Client: The target is a cysteine methyltransferase from Actinomycetes: MFDAVERIPAGRVSTYGAVGRLVGVGPRRVARALSRGGAAVPWYRVVRADGTAAEPVRARQLELLAGEGVPVRGSRVDLAAVGWP

The starting antibody Fv, numbered sequentially along each chain: VH: EVQLQESGPSLVKPSQTLSLTCSVTGDSIKNHAWSWIRKFPGNKLEYMGYIDGRGSTNYHPSLKSRISITRDTSKNQYYLQLNSVTTEDTATYYCARAVVFYWGQGTSVTVSS VL: DIVLTQSPATLSVTPGDSVSLSCRASQSIRSNLHWYQQKSHESPRLLIKYASTLESGIPSRFSGSGSGTDFTLSINSVETEDFGMYFCQQNYTRLWTFGGGTKLEIK

Here is the predicted structure of the unmutated complex.
């Protein structure tokens, strides 16, 4: 799971569901793993399916994504533009 | 207004290491991803690699064995090392803020005996 | 590797003409295509990001369109300052690549 997140390029954004599909687990399990041990991987490149950041880290996550040129509208990532894979 | 300035030697001998510095002003390098790009004679552009705001790197596969991109956040600089250069490494080298590129001024490097 | 093929290699026009420059990707890159201008002895300048979004400060005579594999940069009524090289670039995959460029020159 962490290897899949590590492969997300700068400027691209995945979802918990999309990462989960790559590694064969559900989106909640992906979110739990990233919250516990994700500091060493680009955790901020993973968002909810609707493009929103997780509530506890929203401001920080959006700041990091904006710094990589990710388009954000109304606190939502434009997944049509930058969704990964 | 983020500004990028490349510095380093303009002439390097074959088999030596090319070392370049990118000095960044106007923002902290921890806030963005940063790249090195080169333009060969004949107008071909090549992405070489990036270093992201966490300090993690990604390199062009053809360069992976001899490239290193590092940074010094206290100096707000990031660096290119390219080992074992040949005349085919002669190019103009740019630093750039990634991933939609905002380019530095460029520095011309000739690899010659 | 994703190959970006730009055409034509050279485009000779008179100021006031409207032109279109093509960039074709070897596989779908959705809208992850960016356009740069490079004039003689200058660094490249971002014109269009994400296929169609005009960069702040770029004249509105520039526009971009396309998605998937076929992309177009359009210049409505070319001005003398527009002559130079134009490059497309994709960041869809981990290996970012550039097109070979189109030279826009005075006829």
């Amino acid at each position: 799971m962490f290897d899949a997140v590590e492969r997300i390029p700068a400027g691209r954004v995945s979802t918990y569901g999309a990462v989960g599909r790559l590694v064969g687990v559900g989106p909640r399990r992906v979110a739990r793993a990233l919250s516990r041990g994700g500091a060493a991987v680009p955790w901020y490149r993973v968002v909810r399916a609707d493009g929103t950041a997780a509530e506890p880290v929203r401001a920080r996550q959006l700041e990091l994504l904006a710094g990589e040129g990710v388009p954000v509208r109304g606190s939502r990532v434009d997944l049509a533009a930058v969704g990964w894979p | 207004e983020v500004q990028l300035q490349e510095s380093g030697p303009s002439l390097v001998k074959p088999s030596q290491t090319l070392s370049l510095t990118c000095s960044v002003t106007g923002d902290s390098i921890k806030n963005h991803a940063w790249s090195w790009i080169r333009k060969f004679p004949g107008n071909k552009l090549e992405y070489m690699g990036y270093i992201d705001g966490r300090g993690s790197t990604n390199y062009h596969p053809s360069l992976k064995s001899r490239i290193s991109i590092t940074r010094d956040t206290s100096k707000n600089q990031y660096y290119l090392q390219l080992n074992s250069v040949t005349t085919e490494d002669t190019a103009t080298y740019y630093c750039a803020r990634a991933v939609v590129f905002y380019w530095g001024q460029g520095t011309s490097v000739t690899v010659s005996s | 590797d994703i190959v970006l093929t730009q055409s034509p290699a050279t485009l000779s026009v008179t100021p006031g003409d409207s032109v279109s420059l093509s960039c074709r990707a070897s596989q779908s890159i959705r809208s992850n295509l960016h356009w740069y201008q490079q004039k003689s002895h200058e660094s490249p300048r971002l014109l269009i990001k994400y296929a169609s979004t005009l960069e702040s400060g770029i004249p509105s005579r520039f526009s971009g369109s396309g998605s998937g594999t076929d992309f177009t940069l359009s210049i409505n009524s070319v001005e003398t300052e527009d002559f130079g090289m134009y490059f497309c670039q994709q960041n869809y995959t981990r290996l970012w690549t550039f097109g070979g460029g189109t030279k826009l020159e005075i006829k």

Consultant: All the structures and binding outcomes here are computed predictions, not measurements.

Client: VL R30 hydrogen-bonds to the target's G83 and P85 backbone, near the like-charged R12. VL R94 hydrogen-bonds to R7's backbone and rests against R7 and P9. What would you expect swapping both, R30D with R94W, to do to binding?

Consultant: Probably weaken it greatly. The variant has no reliable modelled pose. Losing the arginines' hydrogen bonds may outweigh any attraction between aspartate and R12.

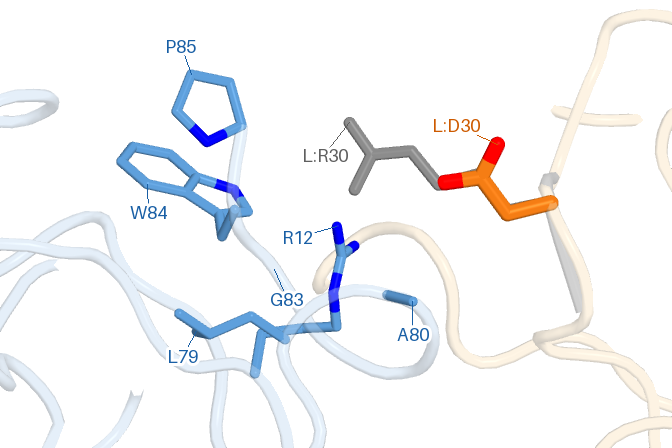
VL R30D, overlaid on the earlier pose near R12, G83 and P85, with the old side chain gray, the new orange and target residues blue. In every panel, a dashed line is a polar contact in that particular model; some don't hold up in repeat predictions, and the text doesn't count them.

Client: VH Y50 lies against the target's A10 and hydrogen-bonds to its backbone, while VH A98 grazes G67 and E68. Rate Y50W with A98I.

Consultant: Very harmful, most likely, with no convincing placement. Both swaps add bulk and tyrosine's hydroxyl is lost, but their effects can't be separated.

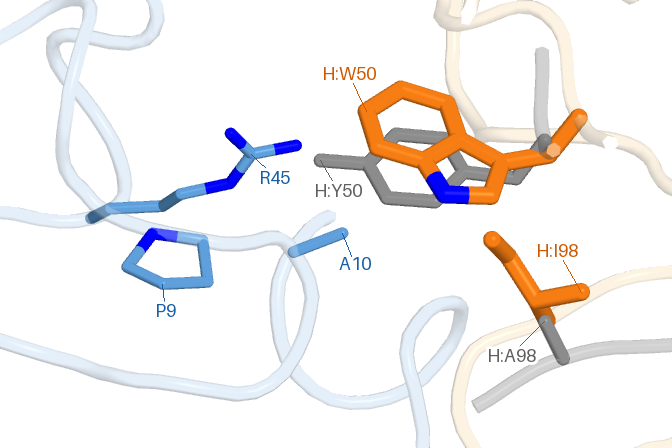
VH Y50W and A98I, with target P9, A10 and R45.

Client: VH A33 only brushes the target's A10 and G67. Would you expect A33L to loosen the hold?

Consultant: Yes, it is predicted to loosen. The pose is too uncertain for contacts to explain why leucine does poorly in this template.

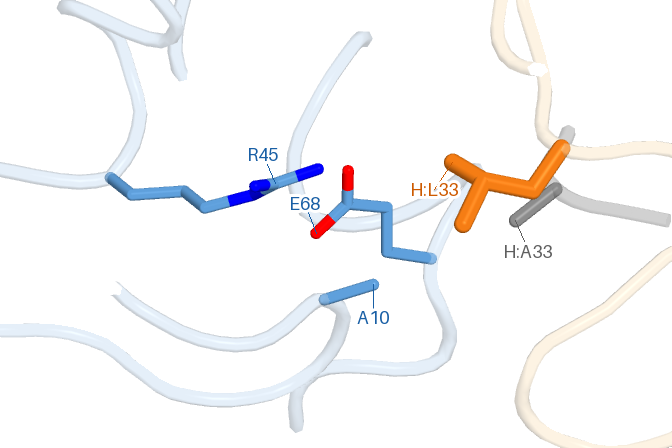
VH A33L, with target A10, R45 and E68.

Client: VH S56 skims the target's E6. VL Y50 covers P71 and V82 and hydrogen-bonds to G69's backbone. What should VH S56D with VL Y50V do?

Consultant: Probably weaken binding sharply, leaving no dependable pose. Aspartate could repel E6, and valine lacks tyrosine's reach and hydroxyl. Either might be responsible.

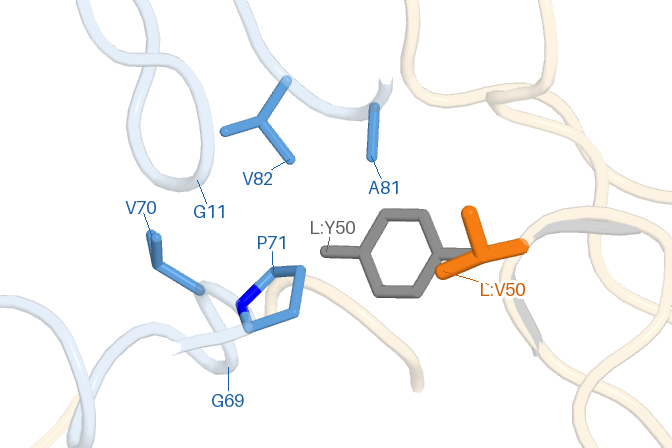
VL Y50V, overlaid on the earlier pose near target G69, P71 and V82.

Client: How do you rate VH Y50K alone, replacing the ring that meets the target's A10?

Consultant: Most likely very harmful. No trustworthy pose emerges. A flexible, positive chain presumably substitutes badly for the flat ring, especially near the target's R45.

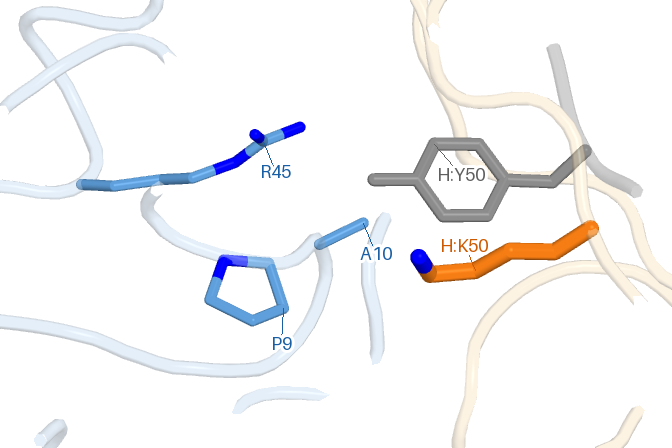
VH Y50K, with target P9, A10 and R45.

Client: VH N31 has only a glancing contact with the target's G67. Does N31R loosen the hold?

Consultant: No, the prediction is that it tightens. Arginine forms a salt bridge with the target's E63, which its length and charge probably let it reach. This variant becomes the template.

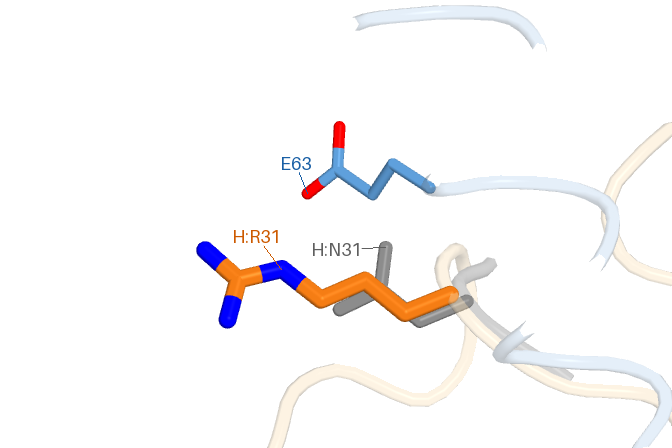
VH N31R, with target E63.

Client: VL R30 bonds to the target's G83 and P85. VL Y92 leans on R12 and hydrogen-bonds to it through its own backbone. What do you expect from R30Y with Y92D?

Consultant: Probably much weaker binding, without a credible pose. Both variants replacing VL R30 fare badly, suggesting its bonds matter, though each includes another swap.

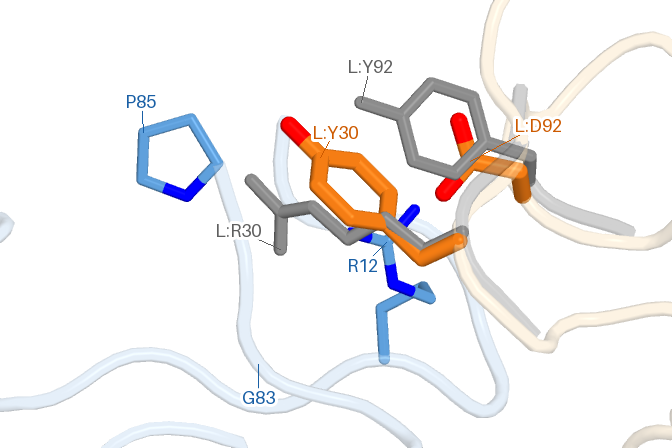
VL R30Y and Y92D, overlaid on the earlier pose near target R12, G83 and P85.

Client: Rate VH A33G with VH Y50P. The alanine grazes the target's G67, and the tyrosine still holds A10.

Consultant: Severely harmful, most likely, and the placement is unresolved. Proline removes the ring and may distort the strand, while glycine could make its loop floppier.

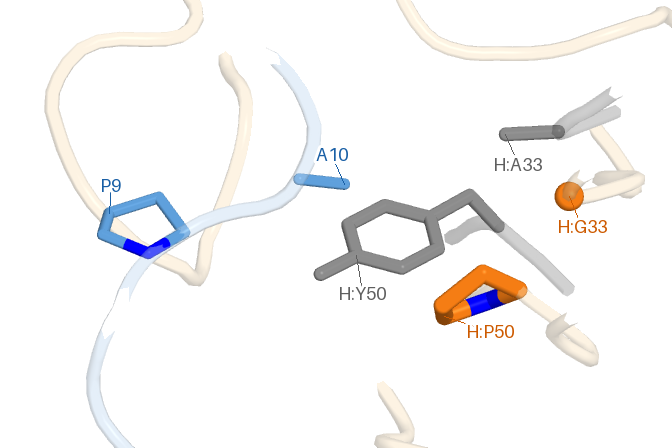
VH A33G and Y50P, with target P9 and A10.

Client: Neither VH W34 nor VL T93 consistently touches the target. Would W34S with T93N loosen the hold?

Consultant: No, the modelled hold tightens, and both enter the template. S34 makes no lasting contact, and N93 just brushes the target's P9. Elsewhere, VH A33 gains a backbone bond with G67, VH R54 bonds to A39's backbone, and VH R31 settles against E63. VH H32 releases G67, and VH Y50 loses its bond to A10. The benefit may come from loops resettling, with neither swap individually credited.

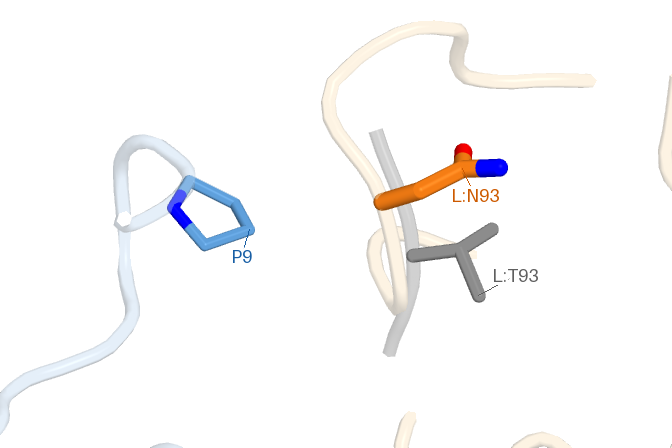
VL T93N, with target P9.

Client: VL W96 sits against the target's A10. What would W96I do to binding?

Consultant: Probably strengthen it. Isoleucine has no regular target contact, but in VH, A98 now presses on E68, V100 meets G69, and V99 trades packing on E68 for a backbone hydrogen bond. Removing the large ring may let that loop seat better, offsetting losses that include VH D52's salt bridge with R45. The template takes this swap.

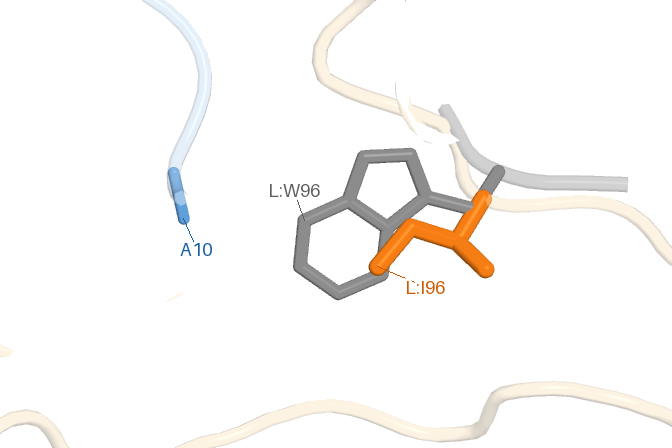
VL W96I, with target A10.

Client: Rate VL Y92F, where the ring and backbone both engage the target's R12.

Consultant: Neutral, most likely. Phenylalanine preserves both contacts, so the hydroxyl seems dispensable. The template keeps tyrosine.

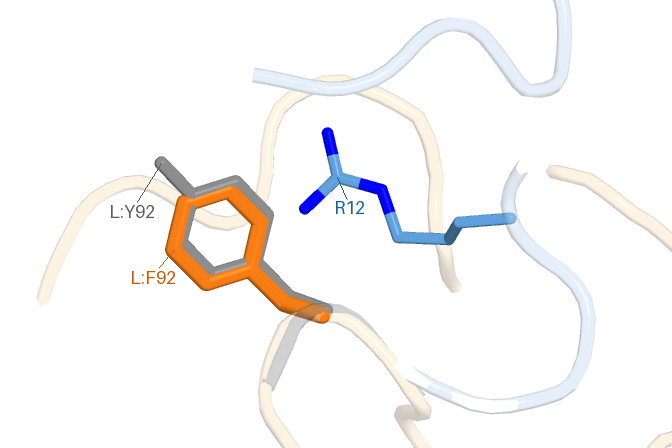
VL Y92F, with target R12.

Client: VH K30 and A33 hydrogen-bond through their backbones to the target's R60 and G67, respectively. Would K30R with A33L loosen the hold?

Consultant: No, it is expected to tighten, making this the template. Both bonds persist, although VH R30 lies near the like-charged R60. Leucine adds packing on E68, and VL Y50 bonds to G69 instead of G11. A33L alone was unfavorable earlier, so the intervening swaps may have made room for it, or K30R may supply the gain.

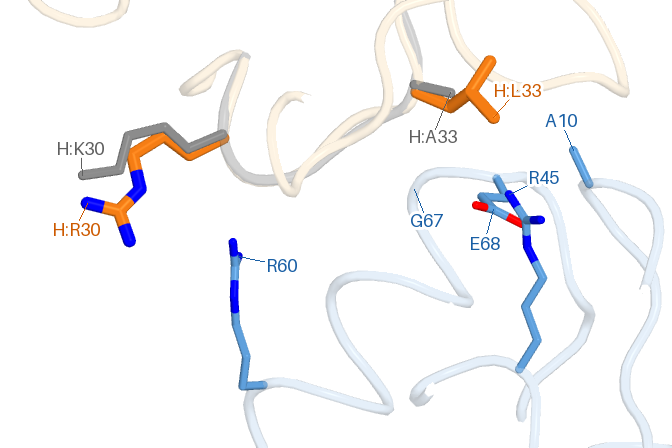
VH K30R and A33L, with target R60, G67 and E68.

Client: VH V100 lightly touches the target's E68 and G69. What do you expect V100R to do?

Consultant: Probably weaken binding drastically, with no settled pose. Despite the nearby glutamate, a long, charged side chain may not fit here.

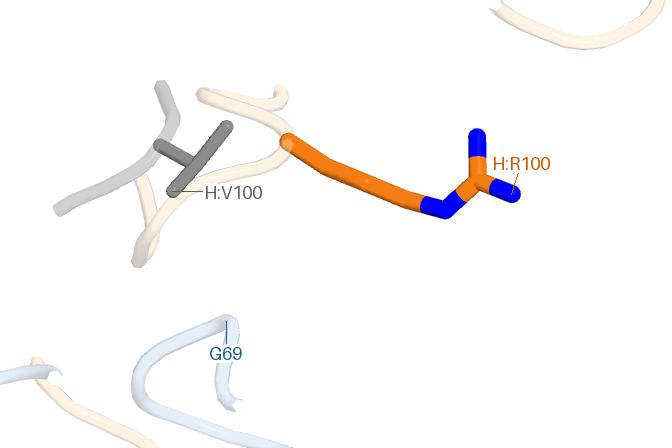
VH V100R, overlaid on the earlier pose near target G69.

Client: VH Y50 and V99 both lie against the target's A10. Y50 also hydrogen-bonds to R45, and V99 shares a backbone bond with E68. Rate Y50L with V99I.

Consultant: Very harmful, most likely. Isoleucine keeps valine's contacts and adds G11, but leucine hardly reaches A10 and cannot bond to R45. VH D52 regains its R45 salt bridge, while VH R30 and G53 release R60. Given the other VH Y50 variants, I suspect the missing tyrosine.

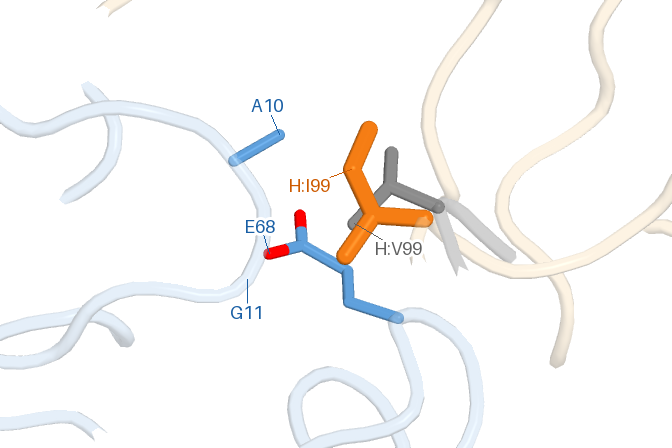
VH V99I, with target A10, G11 and E68.

Client: Would VL Y92A, removing the ring that leans on the target's R12, loosen the hold?

Consultant: No, the predicted hold is essentially unchanged, as is the template. The backbone bond survives and VL N32 now rests against R12, perhaps compensating for the ring.

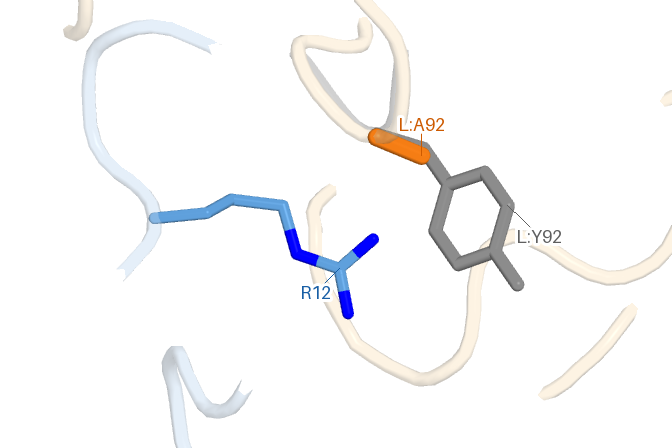
VL Y92A, with target R12.

Client: VH L33 contacts the target's G67 and E68, and VL Y92 contacts R12. What should L33M with Y92R do?

Consultant: Probably weaken binding greatly. Methionine retains its contacts and adds A10. Arginine touches R12 and W84 and bonds to P85's backbone, but puts positive charge beside R12. VL N91 also loses its bond to A10. Repulsion or crowding could each outweigh the additions.

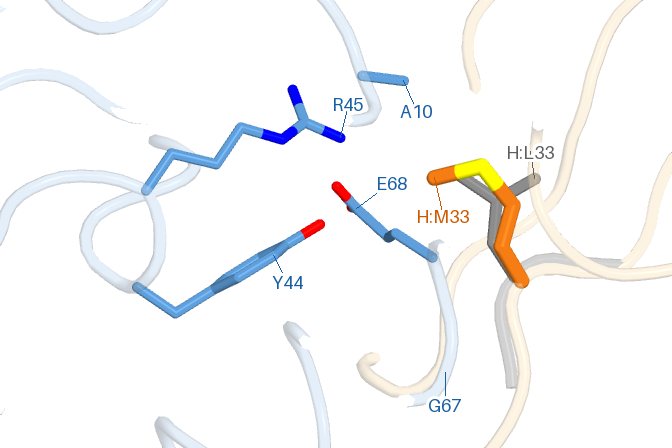
VH L33M, with target A10, G67 and E68.

Client: VH R31 lies along the target's E63 and salt-bridges to it. Rate the reversal, R31N.

Consultant: Harmful, most likely. Asparagine still touches E63 and hydrogen-bonds to it and R60, but the salt bridge goes, as do the bonds from VH G53 to R60 and VL N91 to A10. This supports a role for the charge.

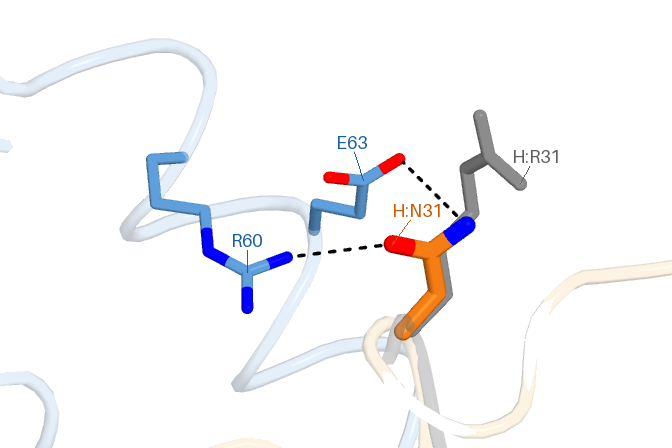
VH R31N, with target R60 and E63.

Client: Would VH L33Y alone, replacing the leucine at the target's G67 and E68, loosen the hold?

Consultant: Yes, the modelled hold loosens greatly. Tyrosine keeps those contacts and reaches A10, but VH Y50 loses both A10 and R45. The new ring probably crowds it out.

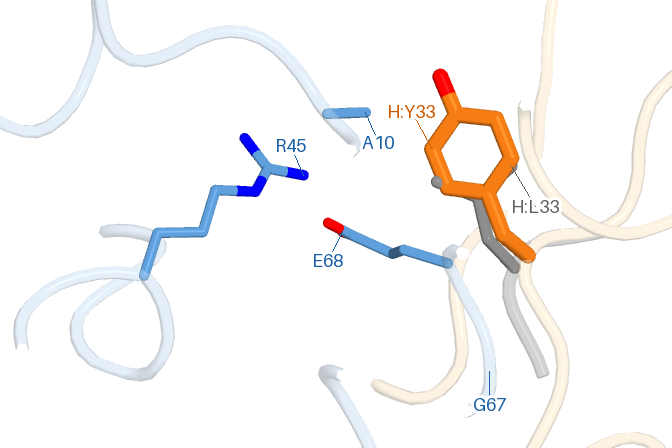
VH L33Y, with target A10, R45, G67 and E68.

Client: Which design comes out best?

Consultant: The template carrying VH K30R, N31R, A33L and W34S with VL T93N and W96I. It has a confidently modelled interface and is predicted to bind far better than the start.

Its sequences are: VH: EVQLQESGPSLVKPSQTLSLTCSVTGDSIRRHLSSWIRKFPGNKLEYMGYIDGRGSTNYHPSLKSRISITRDTSKNQYYLQLNSVTTEDTATYYCARAVVFYWGQGTSVTVSS VL: DIVLTQSPATLSVTPGDSVSLSCRASQSIRSNLHWYQQKSHESPRLLIKYASTLESGIPSRFSGSGSGTDFTLSINSVETEDFGMYFCQQNYNRLITFGGGTKLEIK

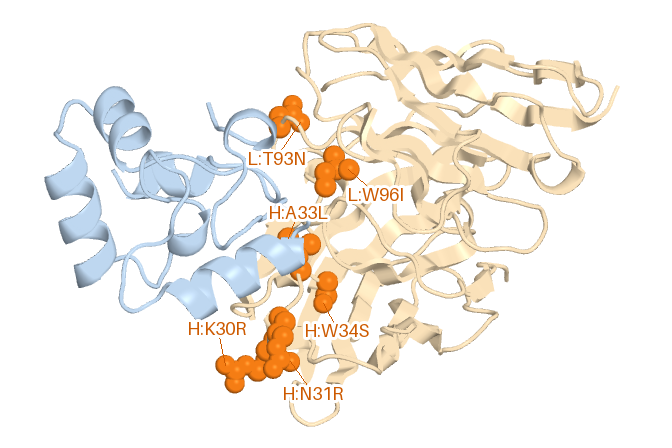
The final complex, with the target pale blue, the binder pale orange and side chains differing from the start as orange spheres.

Client: What does this target want from a binder?

Consultant: The predictions favor arginine at VH 31 for the target's E63, and tyrosine at VH 50 for A10 and R45. They favor compact hydrophobic residues around E68: VH A98, V99 and V100, plus L33 in the final setting. Isoleucine beats tryptophan at VL 96, apparently by making room.

Much of the modelled interface grips target backbone: VH L33 and V99 at G67 and E68, VH R54 at A39 and V41, VL R30 at G83 and P85, and VL Y50 at G69. VL Y50 also covers P71 and V82, and VL R94 covers R7 and P9. These look worth keeping, though their individual contributions remain uncertain. VL 92 holds R12 through its backbone and accepts tyrosine, phenylalanine or alanine.

The predictions argue against replacing VH Y50, tyrosine at VH 33 and arginine at VH 100. Less certainly, since those swaps came in pairs, they discourage replacing VL R30 or putting a charge at VL 92.